Researcher: The target is a DUF302 domain-containing protein from the PVC group, possibly just one domain of it: MPTQLTAEDARQSLNAHVAAKGAEVFDKYGPHIGWKELQQILKDDDCVRYPCEIVFDSTRLQPGELANPVPKGAQPGDGFTMFVHPLFMTQLAQVPAVVLYQLVLVNYGVFASADDAETYGAAALGLSKDEYYARLCSLADELASCGCA

The starting binder is a nanobody, numbered sequentially along its chain: QVQLQESGGGLVQAGGSLRLSCAASGRTFSTYAMGWFRQAPGKEREFVAAINRNGGSTYDADSVKGRFAISRDNAKNTVYLQMNSLKPEDTAVYYCAALRAFQGFTSEGGARYWGQGTQVTVSS

This is the structural model for those sequences.
């Protein structure tokens, strides 16, 4: 066996893994991932490990948060409710950017970082990480302008 | 590539005031929400206050609501924490943080960059 893997090696390996998984999403469903494609992604066992359904409701969101996956029960197999800010009910085309960020938490839980989420979502949408970050910031600005805490 | 430097800490008597500053250097300060966190000896670091990218919305921890006010000046790449009616329990190292604008502001996990901290000590 080679030298034992460190915690940093594991973090770097997960980031590379999610980059590859994001690229697979782009190859299969891109280049234009809208609401219909997102529904297919959520049912695709190669993309999402556990059942995950979207609910437009801000009561489980912190200020500034676009979406949050909440476990339905004690086991990941019980599934998740993906709470998405209600502002996006009238902007379904924007929901993939918001949800793809959060799928890393659904699939990998506490092992995943915010950087992993940015890596995955950017790859899935065929964007650079900087472009993806800017897109998410623009969506967050819309929350601030609507007065929705 | 944002570097954060806090200043303005020190020793103050209970009931007094201090104003903390956090100067940012590097690119694109305005792409971040900004926050203040604090850590008292033997305790976990806790959220104090946050402000969105353009300064239009602020969020305060219950323990400081009405006493502390966060603000920012994007032209000067600076975020401030005005601390009034200080209490001994406000004694802590105060950290400035650059926060991802689309994540919850109260989570340390949303912070991309941290300052080195500045000590605030409130004597009775």
């Amino acid at each position: 066996m080679p030298t034992q893997l460190t915690a940093e090696d594991a973090r770097q390996s997960l980031n590379a893994h999610v980059a590859a998984k994001g690229a697979e999403v782009f190859d299969k469903y891109g280049p234009h991932i809208g609401w219909k494609e997102l529904q297919q992604i959520l049912k695709d066992d190669d993309c999402v490990r556990y059942p995950c359904e979207i609910v437009f409701d801000s009561t489980r969101l912190q200020p500034g948060e676009l979406a949050n996956p909440v476990p339905k029960g004690a086991q990941p197999g019980d599934g998740f409710t993906m709470f998405v800010h209600p502002l996006f009910m009238t902007q379904l085309a924007q929901v993939p950017a918001v949800v793809l960020y959060q799928l890393v938490l659904v699939n990998y839980g506490v092992f995943a970082s915010a950087d992993d989420a940015e890596t995955y979502g950017a790859a899935a949408l065929g964007l650079s990480k900087d472009e993806y970050y800017a897109r998410l910031c623009s969506l967050a600005d819309e929350l601030a302008s609507c007065g929705c805490a | 590539q944002v570097q954060l430097q806090e200043s303005g800490g020190g020793l103050v008597q209970a009931g007094g005031s201090l104003r903390l500053s956090c100067a940012a250097s590097g690119r694109t300060f305005s792409t971040y929400a900004m926050g203040w966190f604090r850590q008292a000896p033997g305790k976990e670091r806790e959220f104090v206050a946050a402000i969105n990218r353009n300064g239009g919305s602020t969020y305060d921890a219950d323990s400081v609501k009405g006493r502390f006010a966060i603000s920012r000046d994007n032209a000067k790449n600076t975020v401030y924490l005005q601390m009034n009616s200080l209490k001994p329990e406000d004694t802590a190292v105060y950290y400035c943080a650059a926060l991802r604008a689309f994540q919850g502001f109260t989570s340390e996990g949303g912070a991309r960059y941290w300052g080195q901290g500045t000590q605030v000590t409130v004597s009775s």

Modeller: All structures and outcomes here are computed predictions, not measurements, and real binding may differ.

Researcher: The first step pairs p.Thr31Ile with p.Arg53Ile. Binder Thr31, in CDR1, hydrogen-bonds through its backbone to target Tyr133, and binder Arg53, in CDR2, forms a salt bridge with target Asp141. What happens?

Modeller: The variant comes out far behind in the prediction, with no reliable placement on the target. Isoleucine cannot form that salt bridge, a plausible cause, though the edits are not separated. The starting design remains the running best.

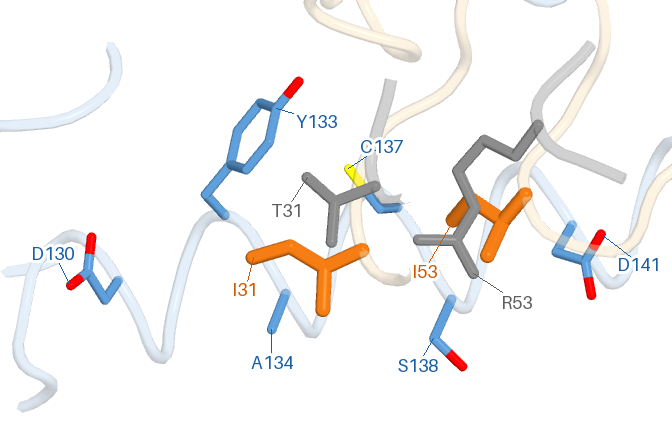
Edits p.Thr31Ile and p.Arg53Ile near target Tyr133 and Asp141, with old side chains gray, new ones orange and target residues blue. The close-ups each come from a single predicted structure, whose polar contacts are dashed; only those that persist from model to model count as bonds in the text.

Researcher: What about p.Gly104Asn in CDR3? This glycine only grazes target Gln62, Pro63 and Glu65.

Modeller: It is predicted to be severely damaging, and the binder's position becomes uncertain. In this version of the loop, a side chain may be hard to accommodate.

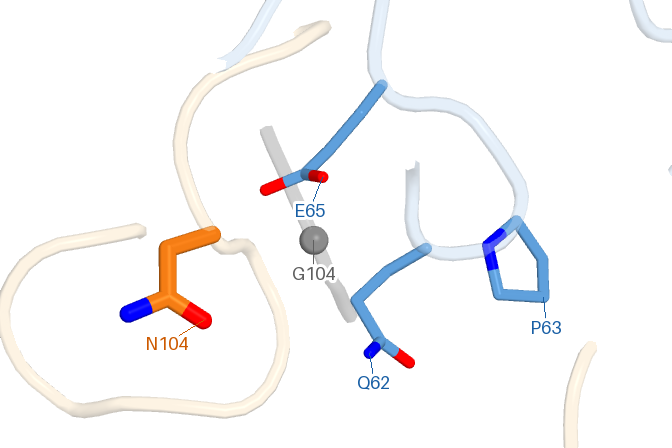
Edit p.Gly104Asn beside target Gln62, Pro63 and Glu65.

Researcher: Next come p.Phe102Leu and p.Ser107Thr, both in CDR3. Binder Phe102 nestles among target Leu66, Tyr101, Tyr133, Leu136 and Cys137, while binder Ser107 makes no consistent contact.

Modeller: This variant is far less likely to bind, by the model, and no dependable complex emerges. The smaller leucine probably fills that hydrophobic pocket poorly, although threonine could contribute.

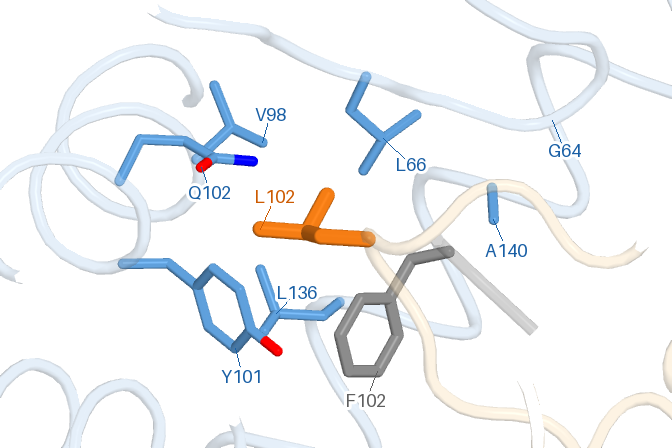
Edit p.Phe102Leu among target Leu66, Tyr101 and Leu136.

Researcher: And p.Gln103Glu? This CDR3 glutamine lies against target Tyr101 and hydrogen-bonds to it.

Modeller: It comes out about level and is not kept. Glutamate has nearly the same shape and preserves both interactions, which may explain the tolerance.

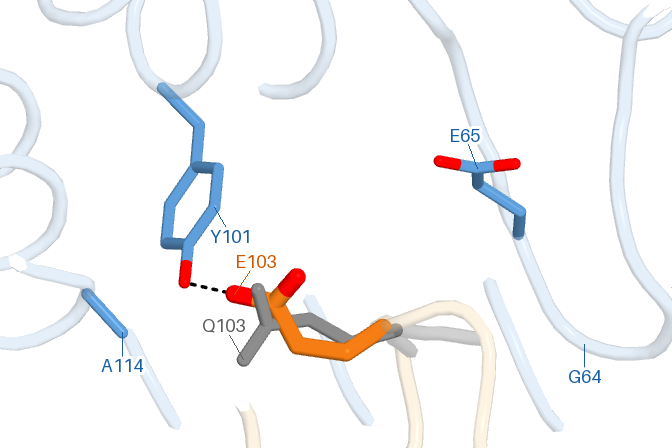
Edit p.Gln103Glu with target Glu65 and Tyr101.

Researcher: In CDR1, p.Tyr32Phe removes the hydroxyl from a ring that just brushes target Tyr133. Does that matter?

Modeller: The edit is predicted to be tolerated, with no clear gain, so tyrosine stays. Phenylalanine keeps the light contact, though binder Arg100 stops leaning on target Tyr133. The hydroxyl seems dispensable.

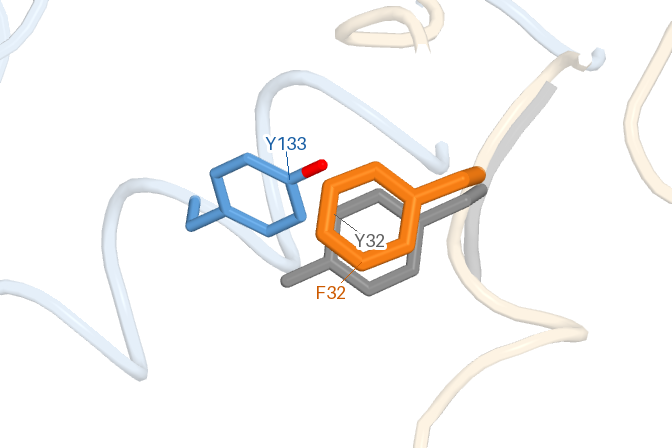
Edit p.Tyr32Phe beside target Tyr133.

Researcher: Now p.Arg100Lys comes with p.Ala101Pro, in CDR3. Binder Arg100 rests on target Ala114 and Tyr133 and forms a salt bridge with target Glu118. Binder Ala101 skims target Gly64, Tyr133, Cys137 and Ala140.

Modeller: The pair is greatly inferior by the score, and the model cannot settle on an arrangement. Lysine keeps the charge but lacks arginine's flat guanidinium group, while proline restricts the backbone. Either could be responsible.

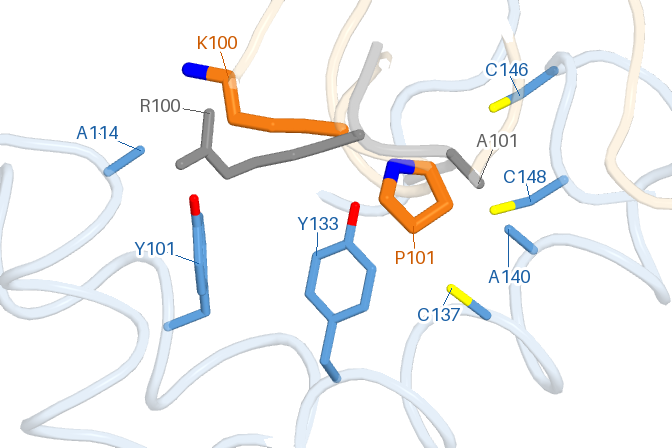
Edits p.Arg100Lys and p.Ala101Pro near target Ala114, Tyr133 and Cys137.

Researcher: How does p.Thr106Asp fare? This CDR3 threonine hydrogen-bonds to target Gln62.

Modeller: The modelled interaction gets much weaker, leaving no trustworthy contacts to inspect. Perhaps a negative charge suits this spot poorly, or the loop needs threonine's branched shape.

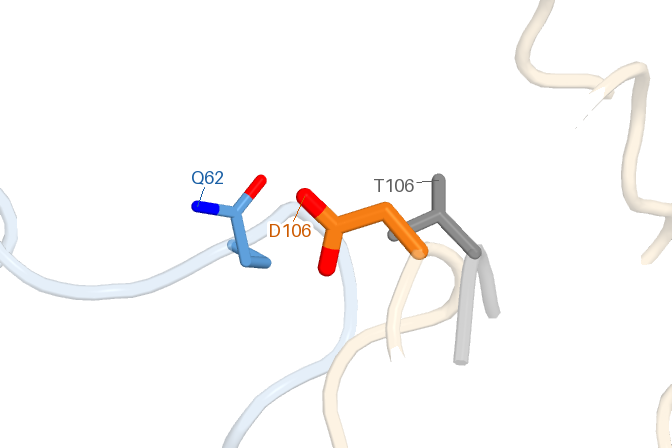
Edit p.Thr106Asp next to target Gln62.

Researcher: Its neighbour, binder Phe105, sits against Pro63 and Gly64 in a target loop. What does p.Phe105Met do?

Modeller: The prediction hardly moves, and the starting design stays. Met105 makes a backbone-to-backbone hydrogen bond with target Pro63, possibly offsetting the lost ring packing.

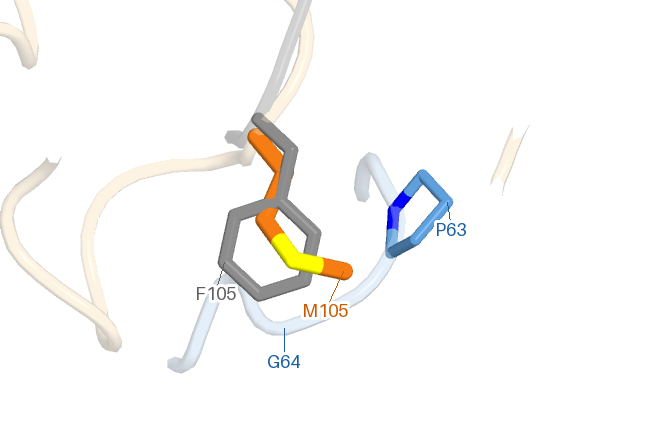
Edit p.Phe105Met with target Pro63 and Gly64.

Researcher: And p.Phe105Leu, replacing the same ring against target Pro63 and Gly64?

Modeller: That comes out ahead in the prediction and becomes the running best. Leu105 also makes the backbone hydrogen bond with target Pro63, and binder Thr106 now rests on that proline, while binder Arg100 loses its packing against target Tyr133. Methionine makes the same bond without a gain, so leucine's advantage may lie in how the neighbouring loop settles.

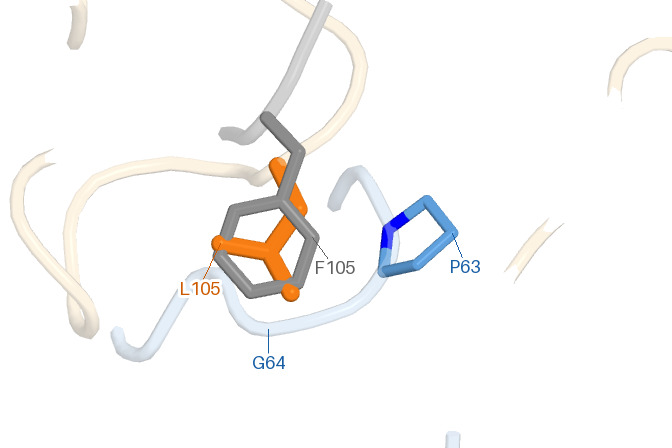
Edit p.Phe105Leu with target Pro63 and Gly64.

Researcher: With Leu105 carried forward, the next edit is p.Arg100Gly. The arginine still contacts target Ala114 and pairs with target Glu118.

Modeller: Binding becomes far less likely, by the model, with no convincing placement. Glycine removes the charged side chain and loosens the backbone, and both could hurt.

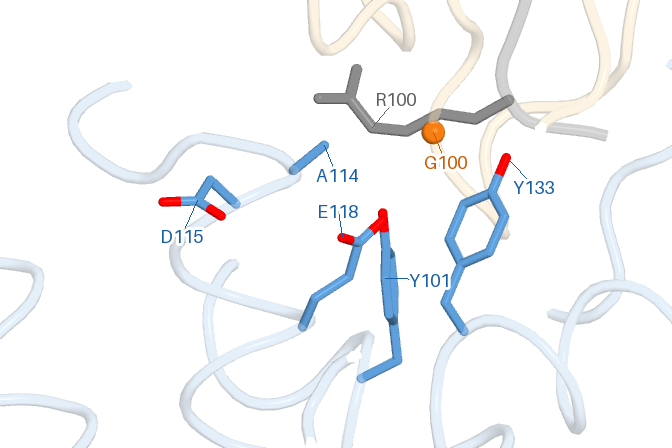
Edit p.Arg100Gly near target Ala114 and Glu118.

Researcher: What about p.Leu105Phe with p.Thr106Tyr? Binder Leu105 bonds to the backbone of target Pro63, while binder Thr106 touches that proline and hydrogen-bonds to target Gln62.

Modeller: They come out far behind the running best, and the predicted arrangement is unreliable. Since the starting design accommodates Phe105, the bulky tyrosine is the likelier cause of so large a drop.

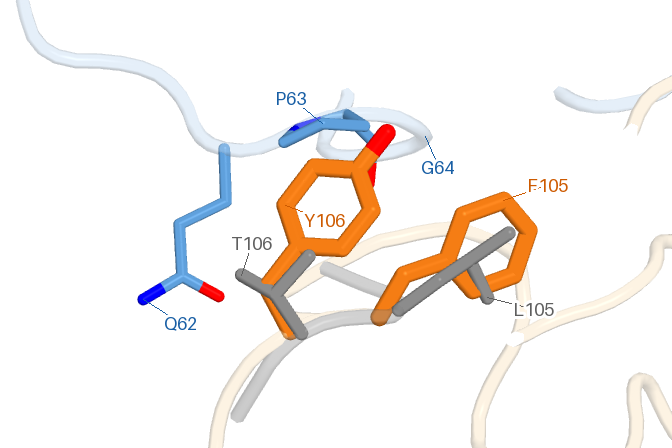
Edits p.Leu105Phe and p.Thr106Tyr, overlaid on the earlier design's pose, near target Gln62, Pro63 and Gly64.

Researcher: Back in CDR1, p.Tyr32Arg replaces the ring that lightly touches target Tyr133.

Modeller: It is predicted to be very damaging, and no clear binding mode remains. Given that phenylalanine is tolerated, an aromatic ring may support the binder's own loops, or positive charge may be unwelcome. The faint target contact alone does not explain it.

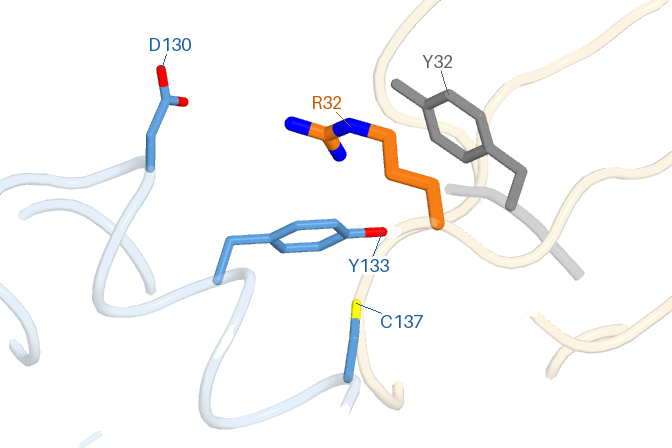
Edit p.Tyr32Arg near target Asp130, Tyr133 and Cys137.

Researcher: How does p.Gln103Glu do alongside Leu105? The glutamine still contacts target Tyr101 through packing and a hydrogen bond.

Modeller: It is roughly equal by the score and is not adopted. Both interactions persist, and binder Leu105 gains contact with target Gly64, apparently without much effect.

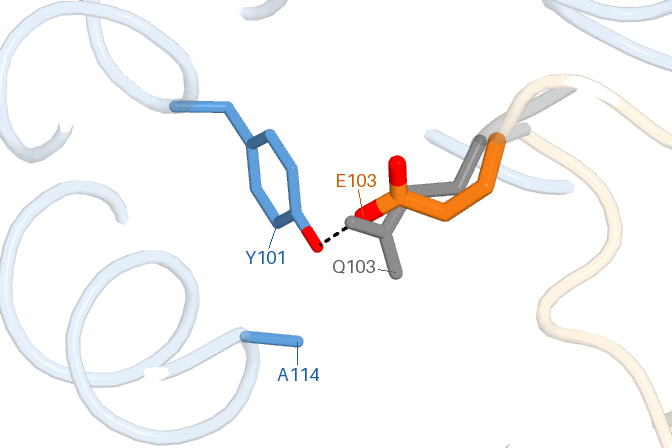
Edit p.Gln103Glu with target Tyr101 and Ala114.

Researcher: The next step combines p.Ser57Leu and p.Gly104Asn. Binder Ser57, in CDR2, scarcely reaches target Ala144, and binder Gly104 skims the target loop from Gln62 to Glu65.

Modeller: The modelled interaction gets stronger, and both edits join the running best. Leu57 packs against target Ala144, and Asn104 against target Gln62 and Glu65. Binder Arg53 gains a hydrogen bond to the backbone of target Cys137, and binder Leu105 meets target Gly64, while binder Thr106 loses its hydrogen bond to target Gln62.

The added packing may explain the gain, but neither edit can take sole credit. Asn104 alone does badly in the starting design, so its fit probably depends on Leu57, Leu105 or both.

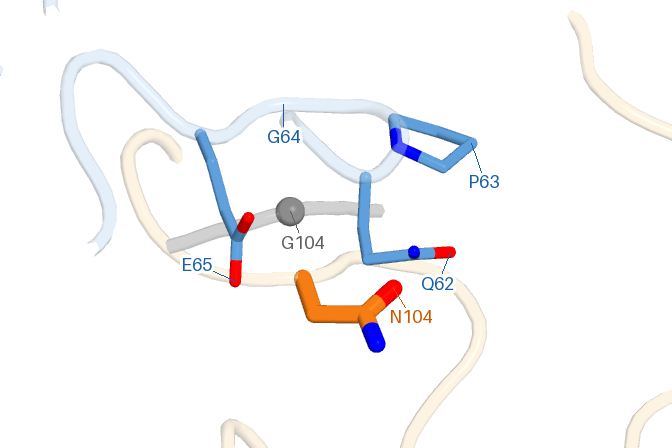
Edit p.Gly104Asn beside the target loop from Gln62 to Glu65.

Researcher: On this background, what does p.Gln103Glu do? The glutamine's packing and hydrogen-bond partner is still target Tyr101.

Modeller: Here it is superior by the score and is carried forward. Glutamate keeps the same contacts, so they do not explain the gain. Its charge may be useful only with the altered surroundings, since the same edit is neutral in the earlier designs.

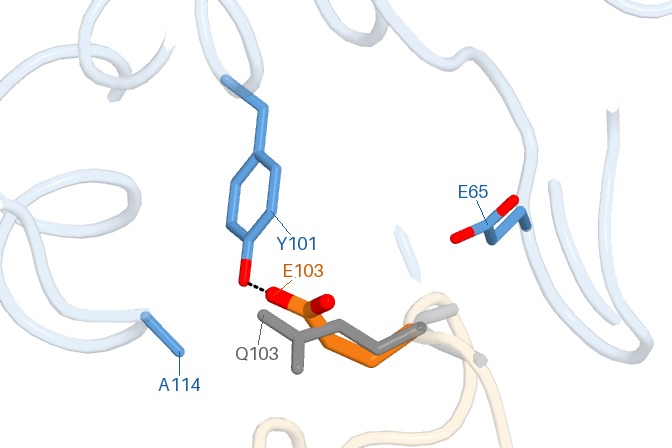
Edit p.Gln103Glu with target Glu65, Tyr101 and Ala114.

Researcher: Then comes p.Arg100Pro. The arginine now lies against target Ala114, Glu118 and Tyr133, keeping its salt bridge to Glu118.

Modeller: Proline falls far behind in the prediction. It retains only the contact with target Tyr133, so the lost charge pairing and packing are likely causes, perhaps along with backbone strain.

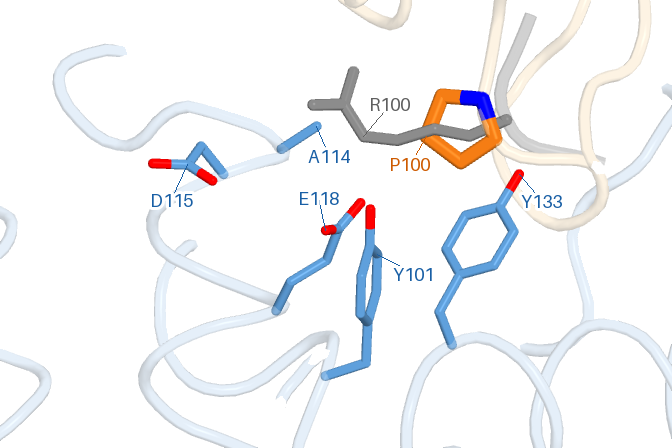
Edit p.Arg100Pro near target Ala114, Glu118 and Tyr133.

Researcher: What of p.Gly109Ser? This CDR3 glycine makes only glancing contact with target Ala114.

Modeller: The modelled interaction is essentially unchanged, and glycine stays. Serine's contact is just as faint, suggesting room for a small side chain but little to gain.

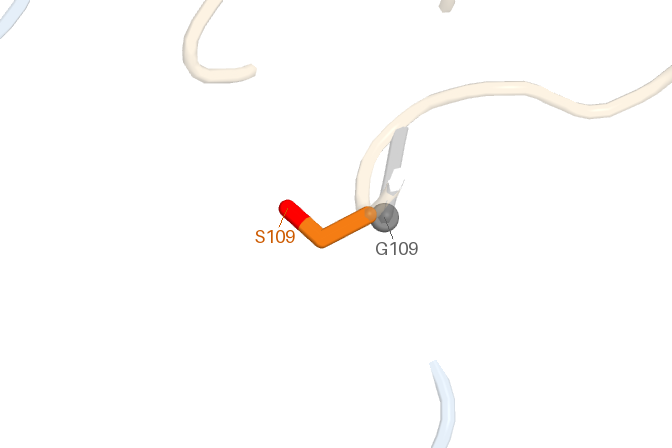
Edit p.Gly109Ser, with no target residue close enough to be drawn.

Researcher: And p.Thr31Ile with p.Arg100Leu? Binder Thr31 has its backbone hydrogen bond to target Tyr133. Binder Arg100 has its salt bridge and its packing against target Ala114, Glu118 and Tyr133.

Modeller: The variant is far inferior by the score. Ile31 keeps the backbone bond and adds packing against target Tyr133, but Leu100 contacts only that tyrosine. Losing arginine is the likelier cause, consistent with the other replacements at that position, though this step does not isolate it.

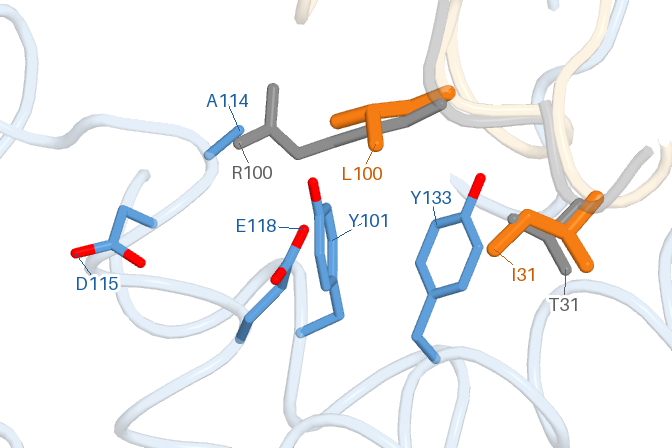
Edits p.Thr31Ile and p.Arg100Leu near target Ala114, Glu118 and Tyr133.

Researcher: Which design is best overall?

Modeller: The one carrying p.Ser57Leu, p.Gln103Glu, p.Gly104Asn and p.Phe105Leu. It comes out far ahead of the start in the prediction, with a confidently modelled interface.

Its sequence is: QVQLQESGGGLVQAGGSLRLSCAASGRTFSTYAMGWFRQAPGKEREFVAAINRNGGLTYDADSVKGRFAISRDNAKNTVYLQMNSLKPEDTAVYYCAALRAFENLTSEGGARYWGQGTQVTVSS

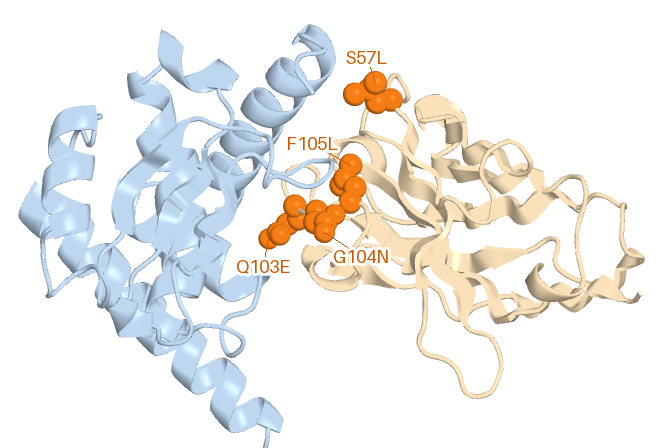
The whole final complex, with the target pale blue, the binder pale orange and side chains that differ from the start as orange spheres.

Researcher: So what does this target want from a binder?

Modeller: The predictions favor an aromatic anchor supported by salt bridges to the target's helices. Binder Phe102 fills the pocket formed by target Leu66, Tyr101, Tyr133, Leu136 and Cys137, while binder Arg100 and Arg53 pair with target Glu118 and Asp141, respectively. The evidence is firmest for Arg100, since the other two change only in paired edits.

Along the target loop from Gln62 to Glu65, they favor binder Leu105 and a small, neutral Thr106, with binder Tyr59 also resting on target Pro63. Binder Asn104 is favored in company with Leu105 and a hydrophobic Leu57, which reaches target Ala144. Only in that setting does binder Glu103 outdo glutamine against target Tyr101. The binder's Thr31 backbone and aromatic Tyr32 engage target Tyr133.

The predictions argue against replacing binder Arg100, putting arginine at binder position 32, or putting aspartate or tyrosine at 106, and less certainly against shrinking Phe102 or removing Arg53's charge. They also show that an edit's value can change once other interface residues change.